The binder covers a stretch of exposed loop on methylated-DNA--protein-cysteine methyltransferase, a DNA repair protein, together with the helices that flank it. This surface offers backbone groups for hydrogen bonding, a nonpolar patch rich in alanine and leucine, and several polar or charged side chains.

Target sequence: MALHRTYYRTAIGLIEIRGTERGIEGVSFVEADEGPQETDLEEKDLEEKRPKGDGAGGEGQRDGEKALPACLQACVQQLDEYFQGARQSFSLALALQGTAFQRRVWEALAAIPFGETRSYREIAEAIGNPKAVRAVGGANHNNPVGIIVPCHRVIGSDGSLTGYGGGLWRKEWLLNHEKAGR

Starting minibinder, 65 residues: PDLVEQVLVAPPGEPATPAAAARRIERMARENPRVRRDLRRKLRRHRPRRAERRGGILRVFLEPR

Here is the predicted structure of the unmutated complex.
């Protein structure tokens, strides 16, 4: 299975989406000045790309439209709907890759409803390991599929925001976004 | 037969049975026009044989028909 990548610009930065025909393996923010390098197949700029048909041969294939597995296209569409406030839950196929412990944490994260939060302790309890609060925090930080697996919805018991792979300001933005959409 | 694993985001509380998995995939097809054809083809060419609930994730094991 070949890994595919595509990009989606949001109000809080550029998202890289990775996956295969089996499902989405990754959704993460690219750092502000590290947007994707132009690939042979795709321009990241949304303004227009004059298709030449040169490297693509066929229509749209080389420009990232028809080369992507349908699950990546669905992911882009659903993220767009989420950021526009039109979607609160995702209907996507995933291919989560990690240790058994990490996967148990991410699966528990996926159960947190839009607009709700959980503490790291609550997640540790949900996976049957109430003493693993610090390890849950690590797994939460290392979540490969941001937003869709909602690691931003896990906060400290006192309401404090802690580690988010995309930066705490993005975590705060996502939480406020979801409060407004309730 | 080799089973194909499909991992889905799914609401908590849905049953983890082959029939419920087929219904989940069909619902995904209805909700997602971009993948509708591919998901319906998957159900035409495969039968869910097993499903496992893992929090907000449903693991579906598909058998080729």

All structures and binding outcomes described here come from computation and have not been measured.

In the starting model, the binder's first strand pairs with the target loop at Leu92 and Leu94. Its two helices and their connecting loop meet target Ala70, Gln73, Gln78, Ser91 and Leu92, while a segment near its C-terminus lies against target Glu107 and Ala110. Each step mutates the parent sequence, meaning the best design up to that point, and is compared with it.

## Step 1: Arg34 to Lys

Arg34, in the binder's second helix, rests against target Gln73 and is mutated to Lys. The mutation is predicted to improve binding, and the variant becomes the parent sequence. Lys34 keeps both the positive charge and the contact with Gln73. A slimmer side chain may fit more easily here, but the contacts alone do not explain the gain.

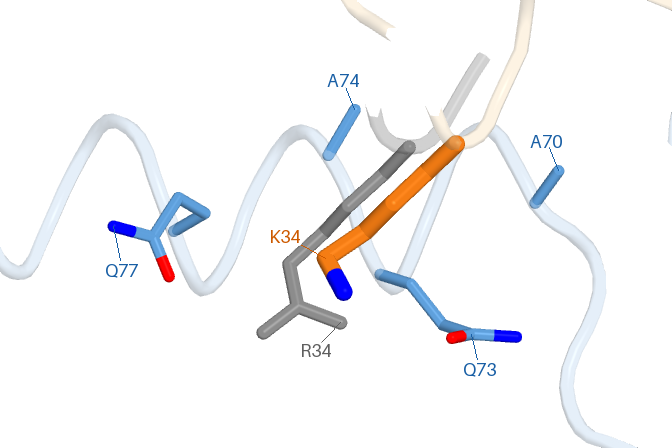
Binder Arg34 to Lys, with the old side chain in gray, the new one in orange, and target Ala70, Gln73, Ala74 and Gln77 in blue. These views use one predicted model apiece and draw its polar contacts as dashes; some don't hold up in repeat predictions, and the text doesn't count them.

## Step 2: Leu8 to Val

In the binder's first strand, Leu8 lies against target Ala93. With Val in its place, predicted binding is reduced, so Leu8 stays. Val8 still reaches Ala93, and valine generally suits a strand, which suggests that the loss comes from a poorer match of shape to this small nonpolar spot.

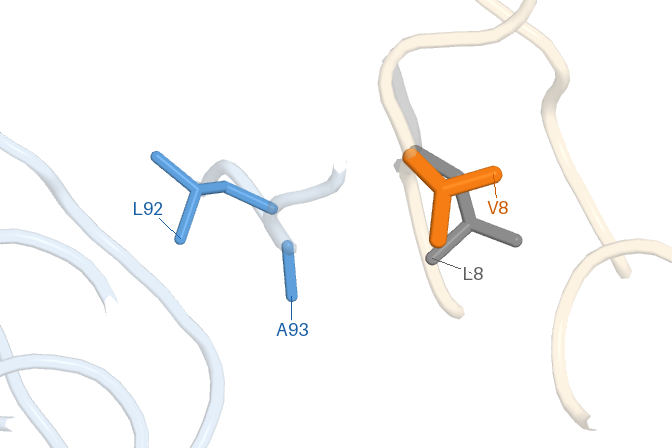
Binder Leu8 to Val, beside target Leu92 and Ala93.

## Step 3: Asn32 to Met

Asn32, in the loop between the binder's helices, hydrogen bonds to target Gln78 and to both the side chain and backbone of Ser91. Mutating it to Met is predicted to be deleterious, and the parent sequence stands.

Met32 touches target Ala74 and Gln78 but makes none of those bonds. Elsewhere, binder Glu31 loses its bond to Ser91 and Lys34 leaves Gln73, while binder Arg24 and Met28 gain contacts with Ser91, and binder Asp38 with Ala70. The new contacts apparently do not make up for those lost.

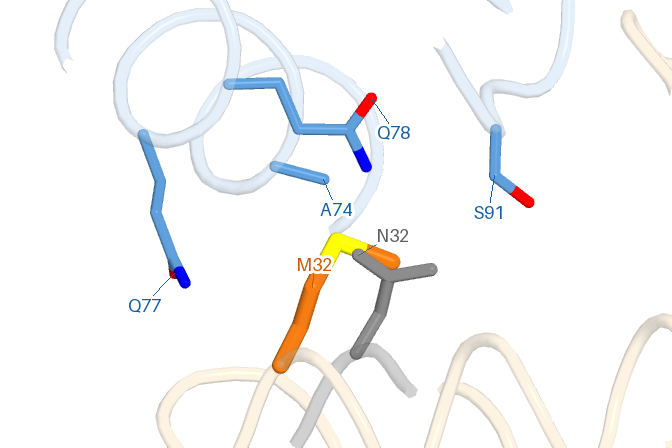
Binder Asn32 to Met, with target Ala74, Gln77, Gln78 and Ser91.

## Step 4: Pro12 to Tyr and Val35 to Arg

This step combines Pro12 to Tyr, in a binder loop touching target Ala111, with Val35 to Arg, in the second helix against target Ala70. The predicted effect is strongly negative, and neither is kept. The variant cannot be placed reliably on the target, so its contacts are unknown. Both mutations put a large side chain where a compact one meets an alanine, making crowding plausible at either site.

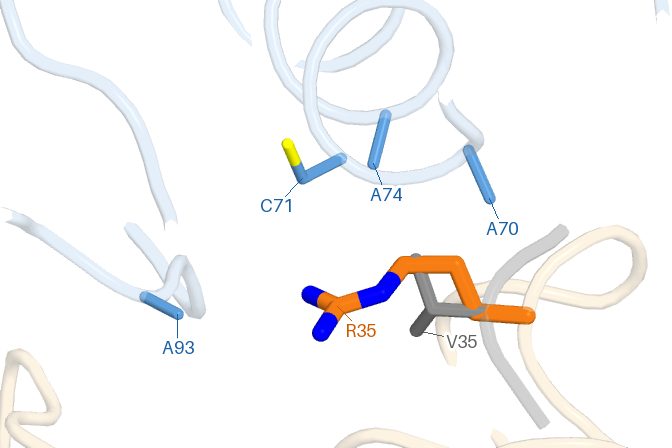
Binder Val35 to Arg, with target Ala70, Cys71, Ala74 and Ala93.

## Step 5: Met28 to Leu

Met28 extends from the binder's first helix to target Leu92 and is mutated to Leu. The variant is far inferior by the score, so Met28 remains. No dependable bound arrangement emerges. Since both residues are nonpolar, shape is the likely issue: the flexible, unbranched methionine may fit where the forked leucine cannot.

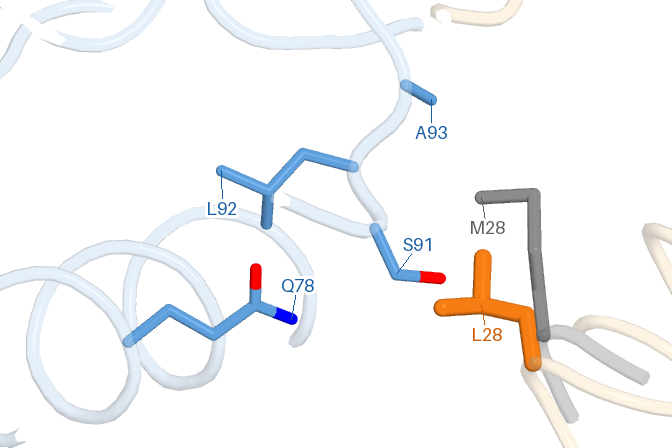
Binder Met28 to Leu, laid onto the earlier design's pose, with target Gln78, Ser91, Leu92 and Ala93.

## Step 6: Pro11 to Gln and Lys34 to Ala

Binder Pro11, a loop residue with no steady target contact, becomes Gln, while Lys34, which leans on target Gln73, becomes Ala. Predicted binding is greatly improved, and both mutations enter the parent sequence.

Gln11 hydrogen bonds to the backbone of target Phe90, and Ala34 only grazes Ala70 and Gln73. Binder Glu31 and Asn32 lose their bonds to target Ser91, so those appear dispensable. The new bond may secure the end of the paired strand, although this step cannot divide the credit between the two mutations.

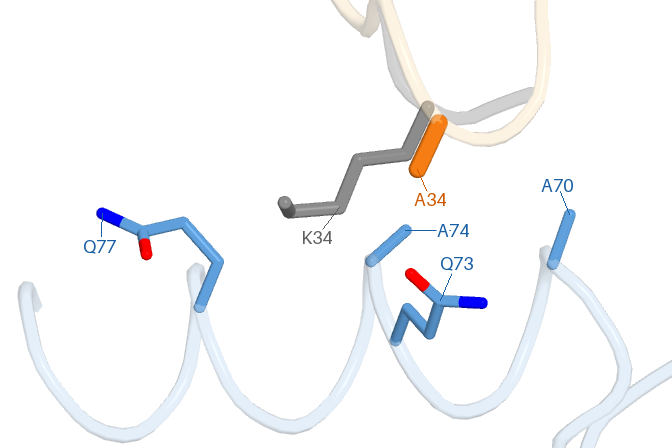
Binder Lys34 to Ala, with target Ala70, Gln73, Ala74 and Gln77.

## Step 7: Val9 to Ser and Ile57 to Leu

Binder Val9 pairs its backbone with target Leu92 and nestles among Phe90, Leu92 and Leu94. It is mutated to Ser, and Ile57, in the third strand against target Glu107 and Ala110, is mutated to Leu. Together they are predicted to impair binding severely, and both are dropped.

The model gives no trustworthy complex. Serine would put a hydroxyl into a nonpolar patch, and both mutations remove the beta branching that favors strands, so either could contribute.

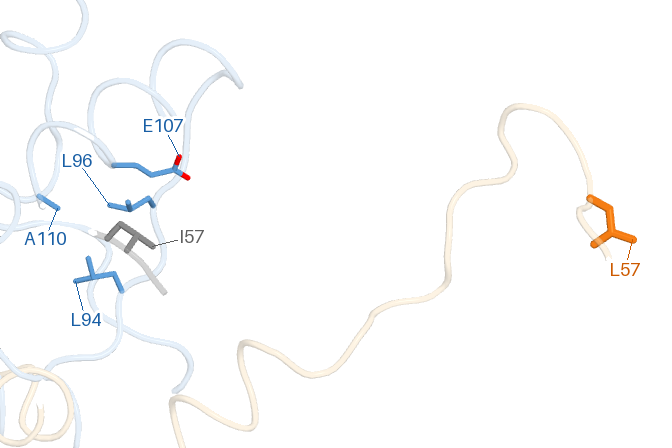
Binder Ile57 to Leu, laid onto the earlier design's pose, with target Leu94, Leu96, Glu107 and Ala110.

## Step 8: Val35 to Pro

Val35, the second helix's contact with target Ala70, is mutated to Pro. This design is inferior by the score and is set aside. Pro35 makes only glancing contact with Ala70, while binder Arg24 gains a hydrogen bond to target Ser91. Proline lacks the amide hydrogen used in helical bonding, so local distortion may add to the cost of looser packing.

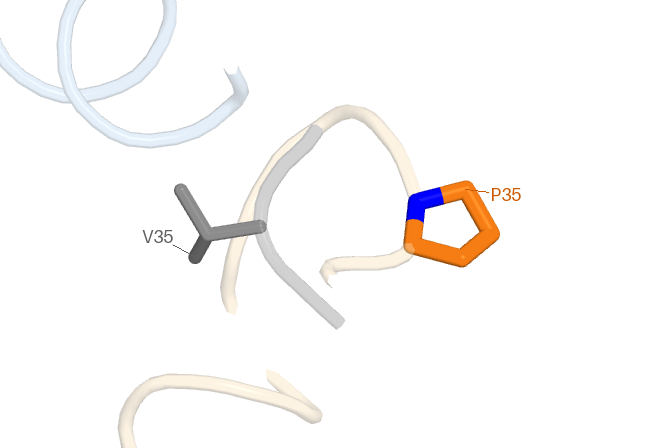
Binder Val35 to Pro, with the old binder laid onto the new pose and no target residue close enough to draw.

## Step 9: Val7 to Glu and Leu8 to Phe

Two neighbors in the binder's first strand change: Val7, which meets target Leu94 through both backbone and side chain, becomes Glu, and Leu8, on target Ala93, becomes Phe. The predicted effect is negative, leaving the parent sequence as it is.

Phe8 still touches Ala93. Glu7 keeps the backbone bond to Leu94 but gives up the packing. It forms a salt bridge with target Arg103, yet sits near the like charge of target Glu107, and binder Arg59 now lies close to Arg103. Repulsion and lost packing may outweigh the salt bridge, though the share due to Phe8 is unknown.

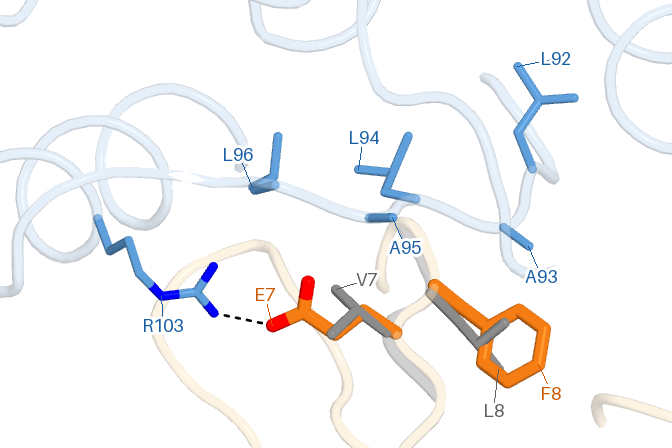
Binder Val7 to Glu and Leu8 to Phe, with target Leu92 through Leu96 and Arg103.

## Step 10: Leu8 to Trp and Gly55 to Lys

Leu8 to Trp, facing target Ala93, is paired with Gly55 to Lys, in a binder loop that just brushes target Glu107 and Ala111. Predicted binding is sharply reduced, and neither mutation is carried forward. The binder's position on the target becomes uncertain. Tryptophan may be too bulky for the site, or the loop may need a backbone conformation that favors glycine.

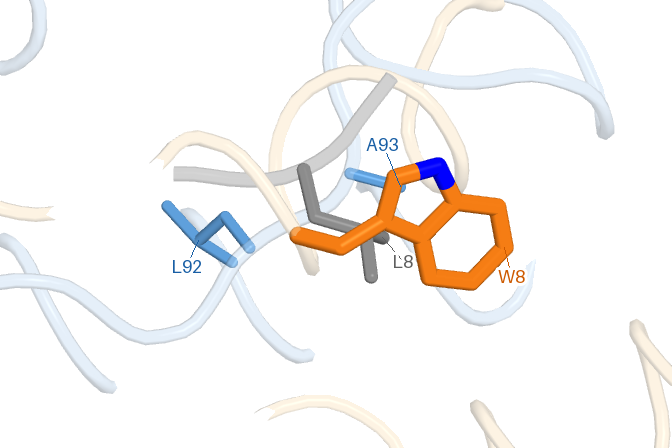
Binder Leu8 to Trp, laid onto the earlier design's pose, with target Leu92 and Ala93.

## Step 11: Gln6 to Phe and Ile57 to Val

Gln6, in the binder's first strand, hydrogen bonds to the backbone of target Arg22 and is mutated to Phe. Binder Ile57, against target Glu107 and Ala110, is shortened to Val. The pair is predicted to be beneficial, and both join the parent sequence.

Phe6 trades the hydrogen bond for packing against target Ala93, alongside binder Leu8. Val57 keeps its beta branching and the Glu107 contact but no longer reaches Ala110. Fuller burial of Ala93 is a plausible reason for the gain, though neither mutation is tested alone.

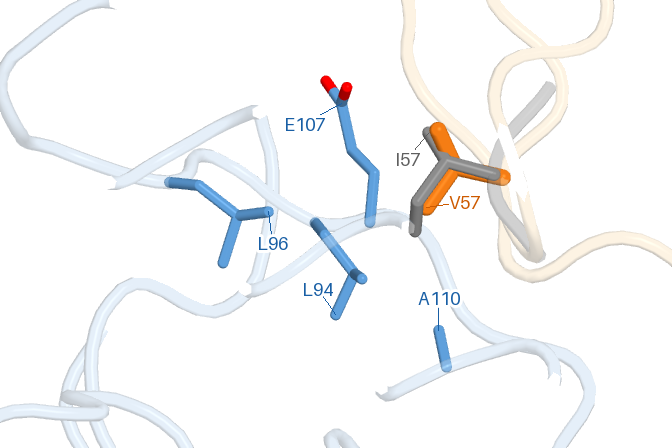
Binder Ile57 to Val, with target Leu94, Leu96, Glu107 and Ala110.

## Step 12: Leu8 to His

Binder Leu8, still in contact with target Ala93, is mutated to His. This is predicted to be highly deleterious, and leucine is retained. The variant has no well-defined placement on the target. A rigid, polar ring probably suits this nonpolar site poorly. Taken with the Val result, this suggests that both the shape and the hydrophobicity of leucine matter.

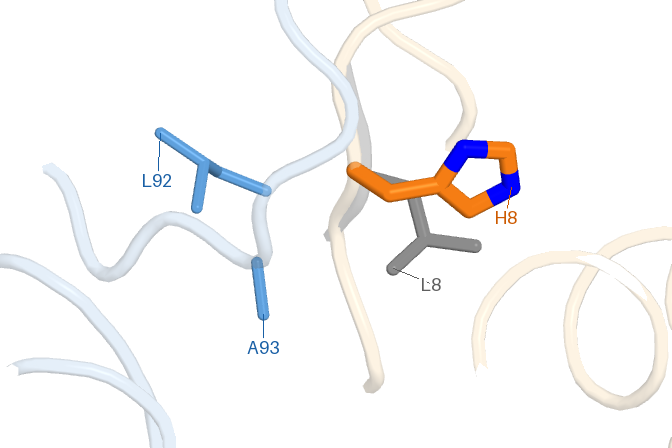
Binder Leu8 to His, beside target Leu92 and Ala93.

## Step 13: Val9 to Phe

In the current parent sequence, Val9 sits against target Phe90 and Leu94 and bonds to the Leu92 backbone. Replacing it with Phe gives a design far inferior by the score, so Val9 stays. No reliable contacts can be assigned. The backbone pairing likely holds this side chain in a space too tight for an aromatic ring.

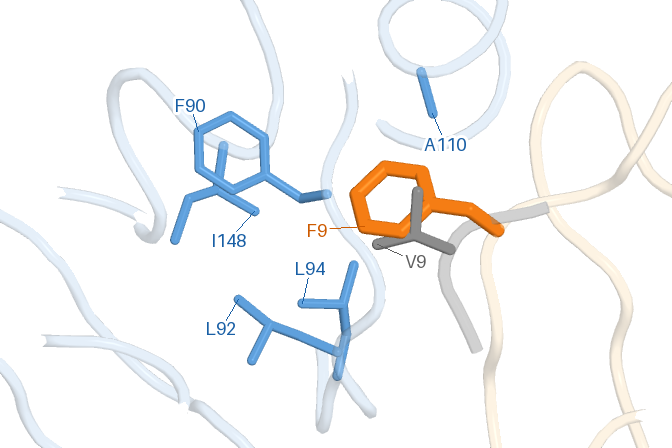
Binder Val9 to Phe, with target Phe90, Leu92, Leu94, Ala110 and Ile148.

## Step 14: Leu8 to His and Gln11 to Leu

Here Leu8 to His, at target Ala93, comes with Gln11 to Leu, at the binder's hydrogen bond to the target Phe90 backbone. The predicted effect is strongly negative, and both are discarded. The modelled complex is too uncertain to interpret. His8 causes a large predicted loss by itself, so this step says little about Leu11, although a leucine side chain cannot make that bond.

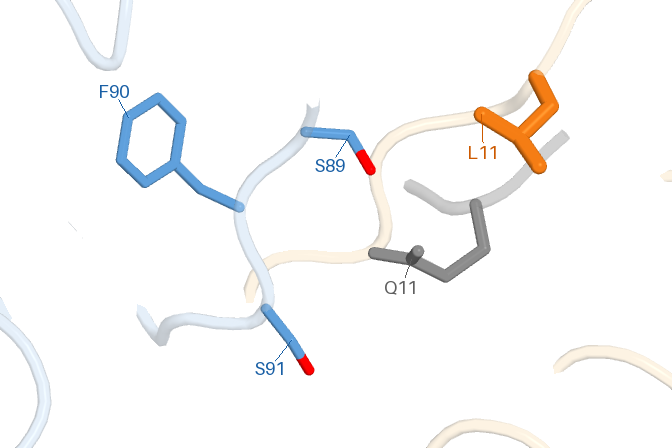
Binder Gln11 to Leu, laid onto the earlier design's pose, with target Ser89, Phe90 and Ser91.

## Step 15: Gln11 to Met

Binder Gln11, bonded to the backbone of target Phe90, is mutated on its own to Met. The mutation is predicted to impair binding greatly, and Gln11 is kept. Met11 finds no lasting target contact, and the parent sequence's salt bridge between binder Arg54 and target Glu107 also disappears. Methionine is similar in length to glutamine, so the result points to the amide group as the useful feature.

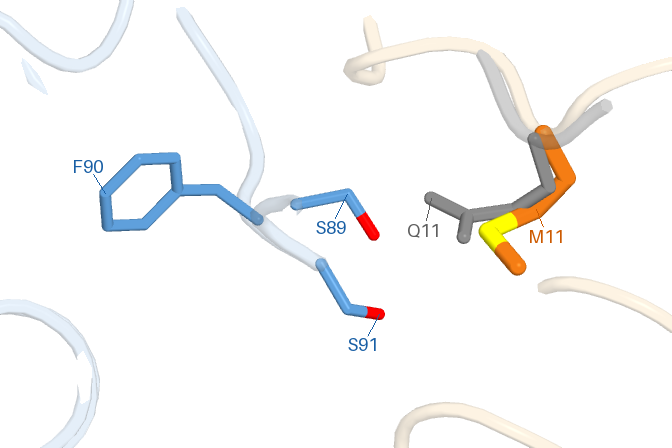
Binder Gln11 to Met, with target Ser89, Phe90 and Ser91.

## Step 16: Val7 to Asn and Gly56 to Phe

Binder Val7, which pairs with and lies against target Leu94, becomes Asn. Gly56, a binder loop residue bonded backbone to backbone with target Glu107, becomes Phe. Predicted binding is much reduced, and the parent sequence is retained.

The variant yields no credible bound structure. Asparagine is polar and a weaker strand former than valine, while a ring at position 56 could block the loop's close approach to the target helix. The two effects cannot be separated.

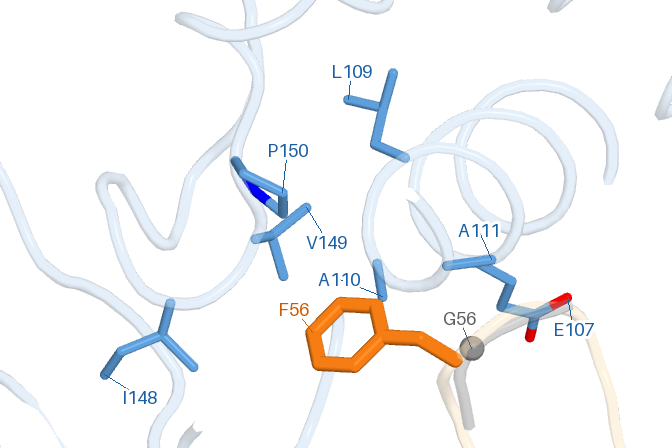
Binder Gly56 to Phe, laid onto the earlier design's pose, with target residues including Glu107, Ala110, Ala111 and Ile148.

## The resulting design and what the target favors

The best design overall is the one from step 11: PDLVEFVLVAQPGEPATPAAAARRIERMARENPAVRRDLRRKLRRHRPRRAERRGGVLRVFLEPR

It differs from the start by Gln6 to Phe, Pro11 to Gln, Arg34 to Ala and Ile57 to Val. It is far superior to the start by the score, and its interface is modelled with confidence.

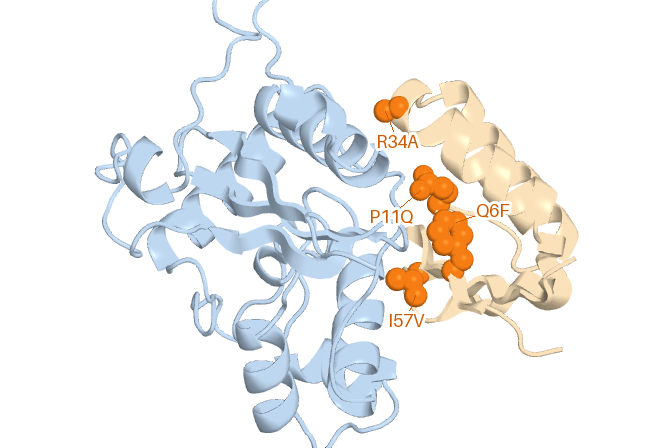
The whole final complex, with the target in pale blue, the binder in pale orange, and side chains that differ from the start as orange spheres.

Above all, the predictions favor a nonpolar binder strand paired with the backbone of target Leu92 and Leu94. Compact valines at binder positions 7 and 9 cover target Leu94, with Val9 also reaching Phe90, while Phe6 and Leu8 cover Ala93. Just beyond the strand, position 11 does best with an amide that can bond to the target Phe90 backbone.

In the binder's helical region, the predictions favor flexible Met28 against target Leu92, polar Asn32 in the loop, and Val35 against target Ala70, while position 34 needs no long side chain. In the final model, binder Arg24 also bonds to target Ser91, and target Glu107 is held by a salt bridge from Arg54, a backbone bond from Gly56 and packing from Val57. Arg54 lies near the like charge of target Arg104, and neither binder arginine is tested by mutation.

Single mutations argue against Val or His at binder position 8, an aromatic ring at 9, Met in place of the amides at 11 and 32, Leu at 28 and Pro at 35. Polar residues at 7 and 9, and large ones at 12, 35, 55 and 56, also look unfavorable in the predictions, but that evidence comes only from paired mutations.